# Side-chain edits in a minibinder against a glutaredoxin-like protein

The site on this glutaredoxin-like protein from Percomorphaceae posed a problem of mixed chemistry. Its helices presented proline and leucine beside acidic side chains, while its loops set tryptophan and histidine among residues of both charges. A binder had to cover the nonpolar surfaces while accommodating polar groups that are costly to remove from water.

Target sequence: MFFLKTFLLCEPASLQLLRLCSTSTLPILTLFTKDPCPLCDDAKEVLELFKHRQVDISLPENRVWLDRYRWDIPVFHWNGQLVMKHRVDVPLLDRLLKDAEAPRT

Starting minibinder, 77 residues: SKSEAELKAEFYRLIDAAMMKFTNKIMDLKKKAKTSPAAKEEAYELKRDIIGFMEDMSYLNNEGDYEAGIALAKANL

All structures and binding outcomes described here came from computational prediction, and none was measured. Each design carried one edit and was compared with the incumbent, the best design up to that point. Target residues are identified as such, and all others belong to the binder.

## Tryptophan in place of Met54

Tryptophan in place of Met54, in helix 2, was expected to reduce affinity greatly. Methionine had rested against target Trp71, Asp72 and His86, whereas the edited binder could not be placed reliably. A rigid indole may have been too bulky for a space occupied by a flexible chain. The starting design remained the incumbent.

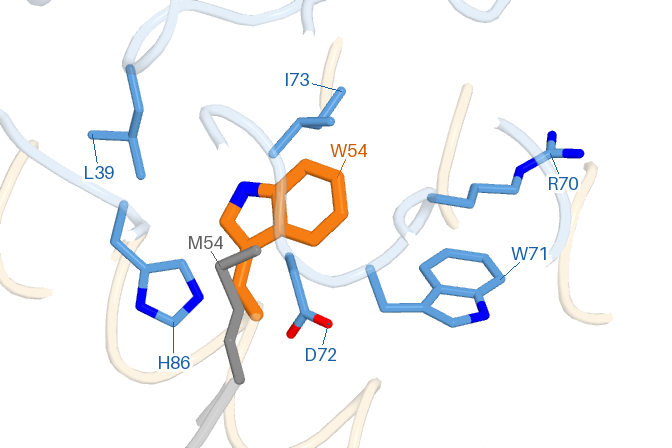
Tryptophan (orange) in place of Met54 (gray), with target residues in blue, including Trp71, Asp72 and His86. In every panel, a dashed line is a polar contact in that particular model; a bond that most other predictions lack is treated as absent in the text.

## Tyrosine in place of Ile26

Tyrosine in place of Ile26, in helix 1, was inferior by the score and was dropped. It preserved isoleucine's contact with target Pro38 and added a hydrogen bond to target Asp42. Lys30 switched its salt bridge from target Asp41 to target Asp42, and Asn61 reached target Trp71. The added contacts may not have repaid the cost of accommodating a larger ring.

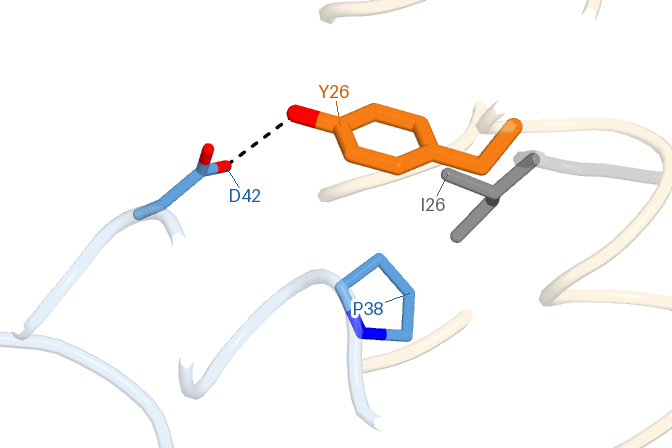
Tyrosine in place of Ile26, with target Pro38 and Asp42.

## Glutamate in place of Tyr12

Glutamate in place of Tyr12, in helix 1, was expected to enhance affinity, and this design became the incumbent. Both side chains lay against target Trp71, so the contacts did not explain the gain. A negative charge might have suited the neighboring target Arg70, although no salt bridge from Glu12 appeared at this stage.

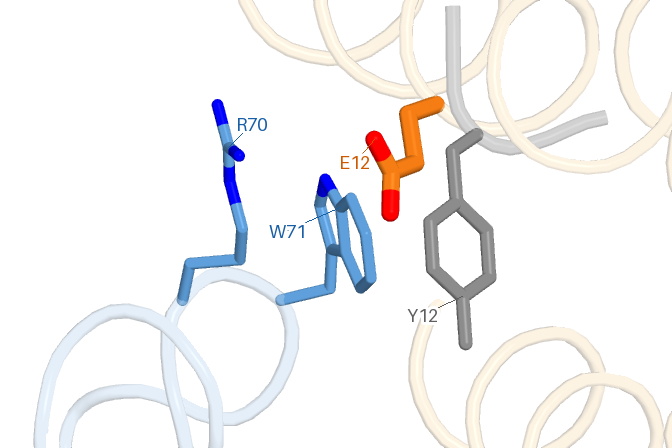
Glutamate in place of Tyr12, with target Arg70 and Trp71.

## Aspartate in place of Glu55

With aspartate in place of Glu55, in helix 2, the design scored as inferior, and glutamate stayed. Glutamate had touched target His86 and formed a salt bridge with target Arg87. Aspartate, one methylene shorter, hydrogen-bonded to the histidine but lacked the bridge and sat near target Asp72, where like charges probably repelled. Asp16 also lost its hydrogen bond to target Trp71, and Ile51 its contact with target Arg87, although Glu12 paired with target Arg70.

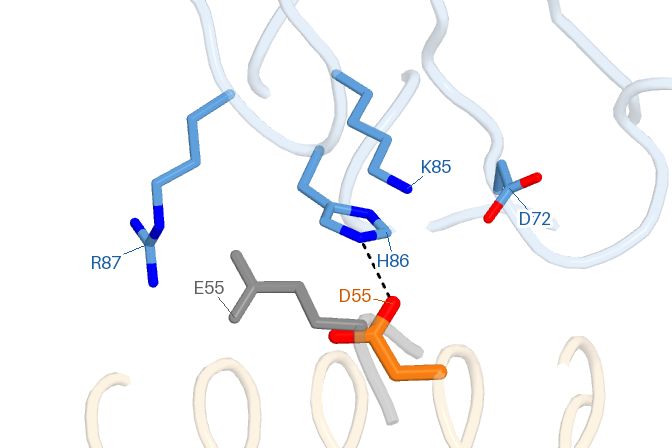
Aspartate in place of Glu55, with target Asp72, His86 and Arg87.

## Glutamate in place of Arg48

Glutamate in place of Arg48, in helix 2, was superior by the score and joined Glu12 in the incumbent. Arginine had found no lasting partner on the target, whereas glutamate formed a salt bridge with target Arg87, which gave up its contacts with Ile51 and Glu55. Reversing the charge plausibly removed a repulsion and offered that target arginine a better-placed partner.

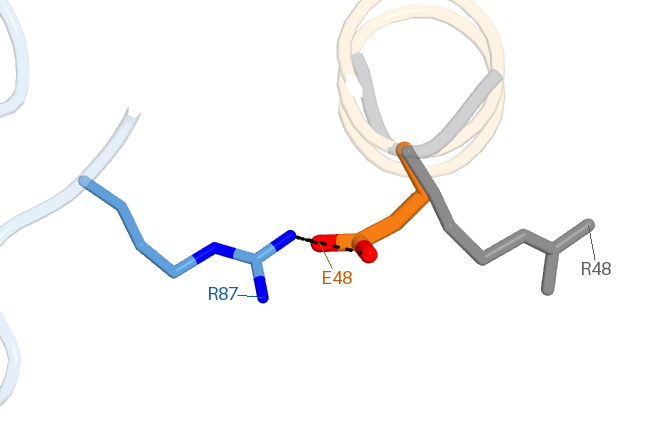
Glutamate in place of Arg48, with target Arg87.

## Phenylalanine in place of Asp16

Phenylalanine in place of Asp16, in helix 1, was expected to reduce affinity and was set aside. Aspartate had made a salt bridge with target Arg70 and a hydrogen bond to target Trp71. Phenylalanine could supply neither, and the binder adopted another orientation with the ring against target Glu11. This suggested that the carboxylate helped to position the binder.

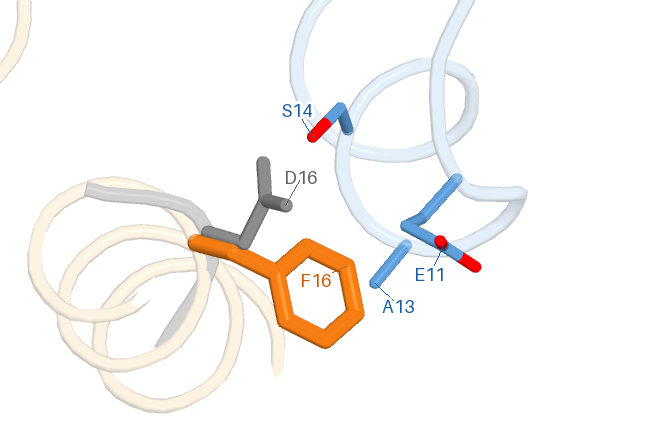
Phenylalanine in place of Asp16, with the previous binder superimposed on the new pose and target Glu11, Ala13 and Ser14 drawn.

## Asparagine in place of Ile51

Asparagine in place of Ile51, in helix 2, gave a far inferior score, leaving the incumbent unchanged. Isoleucine had fitted against target Leu39 and His86, while asparagine only hydrogen-bonded to the histidine. Other contacts rearranged: Met20 replaced Thr23 against target Pro36, and Asp16 lost its hydrogen bond to target Trp71. An amide, though similar in size, seemed a poor substitute for hydrocarbon beside the target leucine.

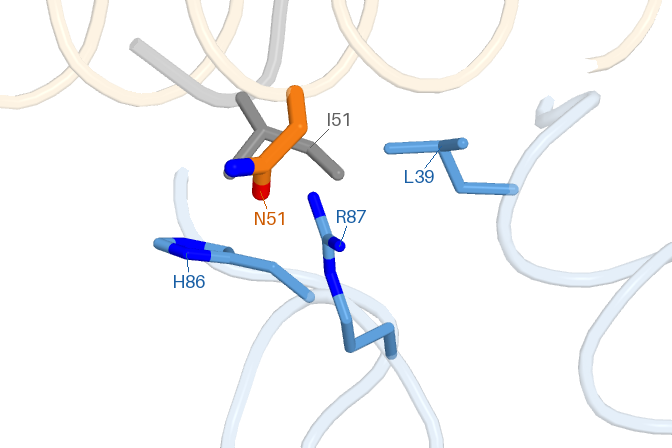
Asparagine in place of Ile51, with target Leu39, His86 and Arg87.

## Leucine in place of Glu12

Leucine in place of Glu12 was expected to reduce affinity, so glutamate was retained. Leucine touched target Arg70 as well as glutamate's partner, target Trp71. However, the hydrogen bond from Asp16 to that tryptophan disappeared, as did the contact of Glu55 with target His86. These indirect losses may have outweighed the wider local contact.

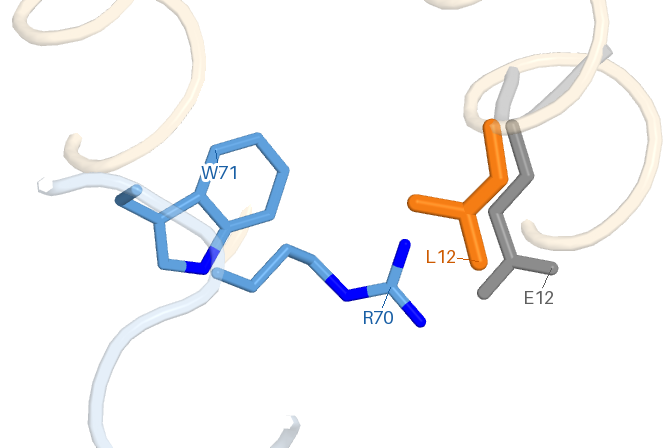
Leucine in place of Glu12, with the previous binder superimposed on the new pose and target Arg70 and Trp71 drawn.

## Tyrosine in place of Lys47

A large reduction in affinity was expected from tyrosine in place of Lys47, in helix 2, and the edit was discarded. Lysine had lain along target Leu39 and Asp42, forming a salt bridge with the latter. Tyrosine touched both and target Pro38, but exchanged the bridge for a hydrogen bond. Because Lys30 took over the pairing with target Asp42, a poorly fitting ring seemed a likelier cause than lost charge alone.

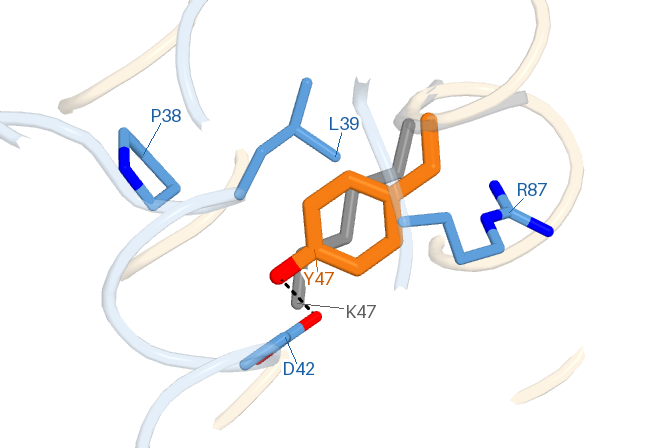
Tyrosine in place of Lys47, with target Pro38, Leu39 and Asp42.

## Tryptophan in place of Thr23

Tryptophan in place of Thr23, in helix 1, was inferior by the score and was not kept. Threonine had sat against target Pro36 and Pro38. The indole left the first proline and instead met target Cys37, Pro38 and Leu39. A compact side chain apparently matched this rigid stretch of the target better.

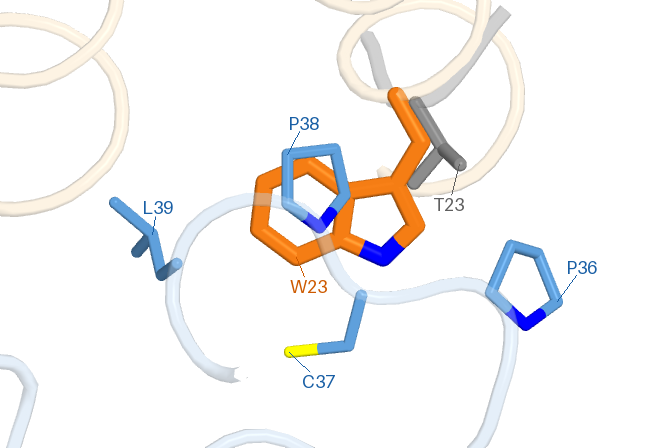
Tryptophan in place of Thr23, with target Pro36, Cys37, Pro38 and Leu39.

## Glycine in place of Ile15

Glycine in place of Ile15, in helix 1, was expected to enhance affinity and was carried forward with Glu12 and Glu48. Isoleucine had leaned on target Trp71, which glycine only grazed. Phe11 now met that ring, while Glu12 left it to form a salt bridge with target Arg70, and Asp16 lost its hydrogen bond to the tryptophan. Glycine usually destabilizes helices, but here removing a side chain may have let its neighbors settle more favorably around the target loop.

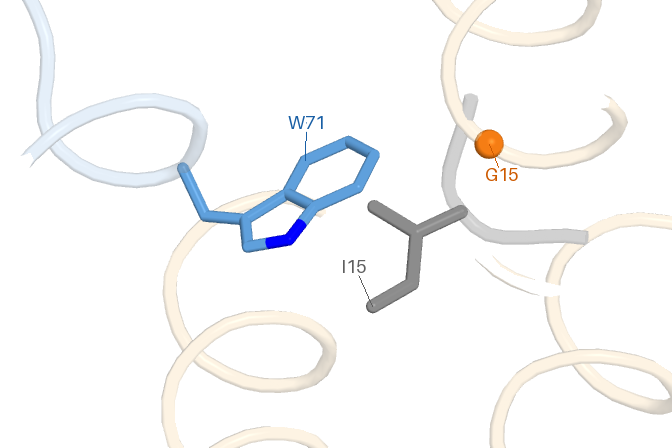
Glycine in place of Ile15, with target Trp71.

## Tryptophan in place of Met54, with Gly15 present

In the updated incumbent, tryptophan in place of Met54 was again far inferior by the score and was rejected. Methionine had contacted target Trp71, Asp72, Ile73 and His86. The indole kept only the first of these and reached toward target Leu39, while Lys30 paired with target Asp42. The ring was probably too large to occupy methionine's position between the target loops.

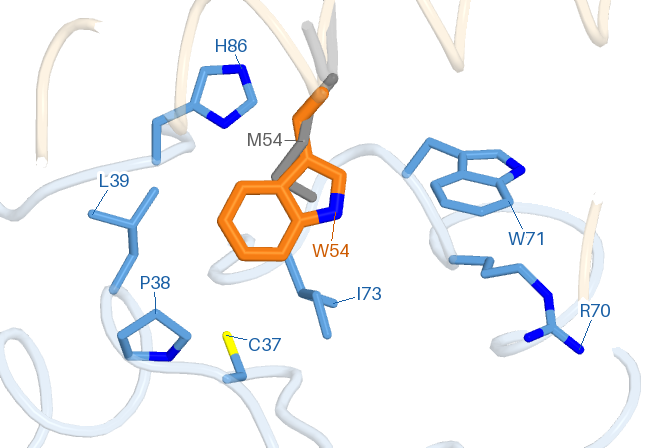
Tryptophan in place of Met54, with target residues including Leu39, Trp71, Ile73 and His86.

## Phenylalanine in place of Met54

Phenylalanine in place of Met54 was expected to reduce affinity, and methionine stayed. The ring preserved contact with target Trp71, Ile73 and His86, lost target Asp72, and met target Leu39, as did Ile50. The penalty was milder than for tryptophan, consistent with a cost that grew with aromatic bulk.

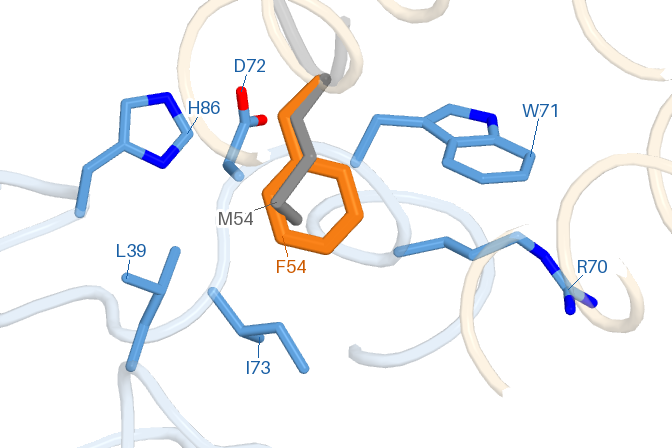
Phenylalanine in place of Met54, with target residues including Leu39, Trp71, Ile73 and His86.

## Isoleucine in place of Glu12

Isoleucine in place of Glu12 was about equivalent by the score and did not displace the incumbent. It maintained contact with target Arg70 without the salt bridge, so charge at this position appeared dispensable here. Leucine had been assessed while Ile15 was still present, and the differing outcomes could have reflected either the surroundings or side-chain shape.

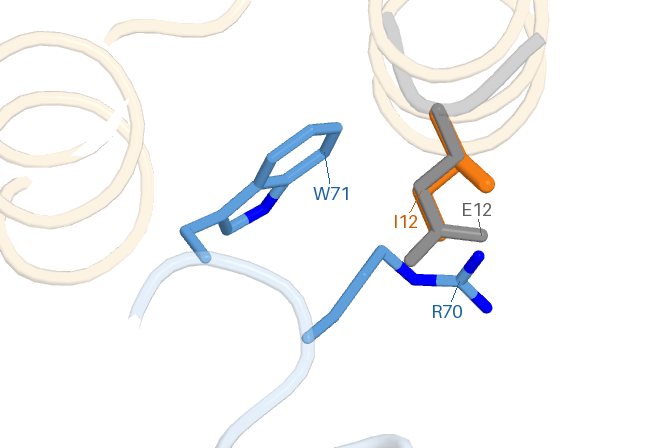
Isoleucine in place of Glu12, with target Arg70 and Trp71.

## Threonine in place of Met54

Threonine in place of Met54 scored as inferior and was dropped. It only brushed target Trp71 and His86 and lacked methionine's contacts with target Asp72 and Ile73. A short, branched, polar side chain may have imposed costs in helix stability or desolvation while returning little contact.

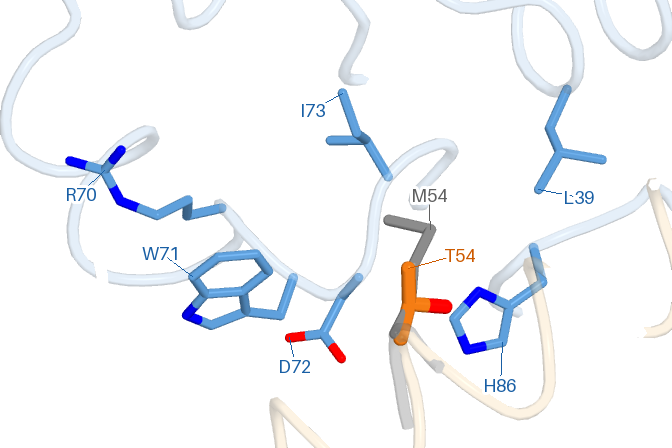
Threonine in place of Met54, with target residues including Trp71, Asp72, Ile73 and His86.

## Asparagine in place of Asp56

Asparagine in place of Asp56, in helix 2, was expected to leave affinity essentially unchanged, and the incumbent stood. Neither residue engaged the target consistently, which probably explained why removing the charge mattered little.

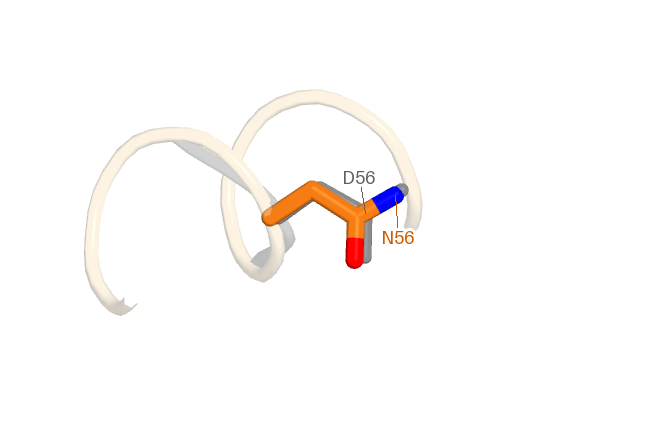
Asparagine in place of Asp56, with no target residue near enough to be shown.

## Glycine in place of Met54

Glycine in place of Met54 was comparable to the incumbent by the score and was not adopted. Methionine's broad contact shrank to a faint touch on target Trp71 and Asp72, and Asn61 left that tryptophan. Meanwhile Ile50 reached target Leu39 and Ile51 reached target Arg87. These gains, absent with threonine, may have compensated, suggesting that side-chain volume alone did not govern this position.

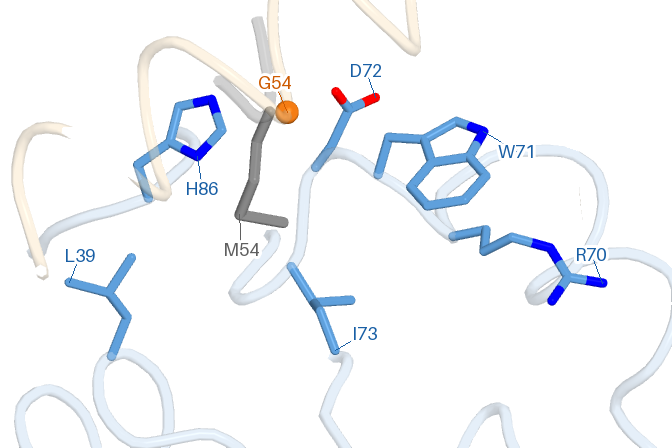
Glycine in place of Met54, with target residues including Leu39, Trp71 and Asp72.

## Glutamine in place of Lys47

Little change in affinity was expected from glutamine in place of Lys47, and lysine was retained. Glutamine stayed against target Leu39, while the salt bridge to target Asp42 passed to Lys30 and Met54 lost contact with target Asp72. The same transfer to Lys30 had accompanied tyrosine, supporting the inference that a slender, flexible shape mattered more here than charge.

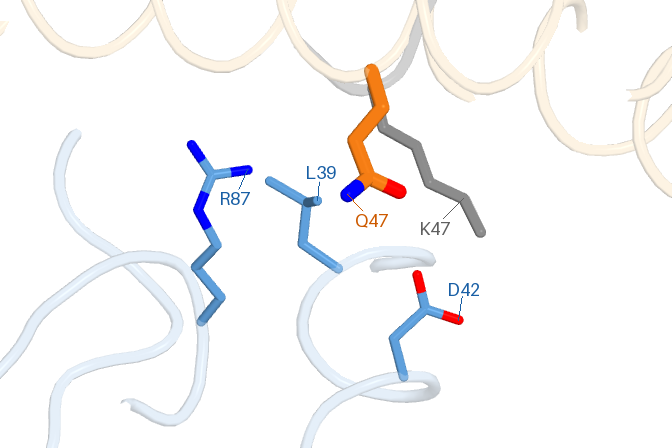
Glutamine in place of Lys47, with target Leu39, Asp42 and Arg87.

## The design with Glu12, Gly15 and Glu48

The best design overall carried glutamate in place of Tyr12, glycine in place of Ile15 and glutamate in place of Arg48. It was far superior to the start by the score, and its interface was predicted with confidence.

Final sequence: SKSEAELKAEFERLGDAAMMKFTNKIMDLKKKAKTSPAAKEEAYELKEDIIGFMEDMSYLNNEGDYEAGIALAKANL

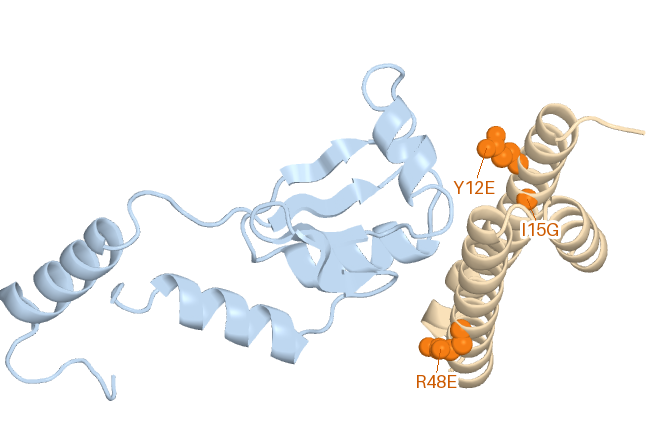
The final complex, with the target pale blue, the binder pale orange and the side chains that differ from the start as orange spheres.

## What the predictions favored

On the target's nonpolar surfaces, the predictions favored compact or flexible side chains: Thr23 and Ile26 at the prolines, hydrophobic Ile51 against target Leu39 and His86, and lysine or glutamine at position 47. Met54 fitted between the target loops, although glycine scored similarly. Target Trp71 was best accommodated with room at position 15 and contacts from Phe11, Met54, Met57 and Asn61. Met20 against target Pro36 and a hydrogen bond from Ser58 to target Asp72 also featured, but neither position was edited.

Opposite the target's arginines, the predictions favored acids, notably Asp16 for target Arg70 and Glu48 for target Arg87. Position 12 accepted glutamate or isoleucine once Gly15 was present. The edits to avoid were aromatic rings at positions 16, 23, 26, 47 and 54, asparagine at 51, threonine at 54, and a shortened acid at 55 near target Asp72. Added contact was by itself a poor guide to predicted affinity, which appeared to depend more on shape and on where charges were placed.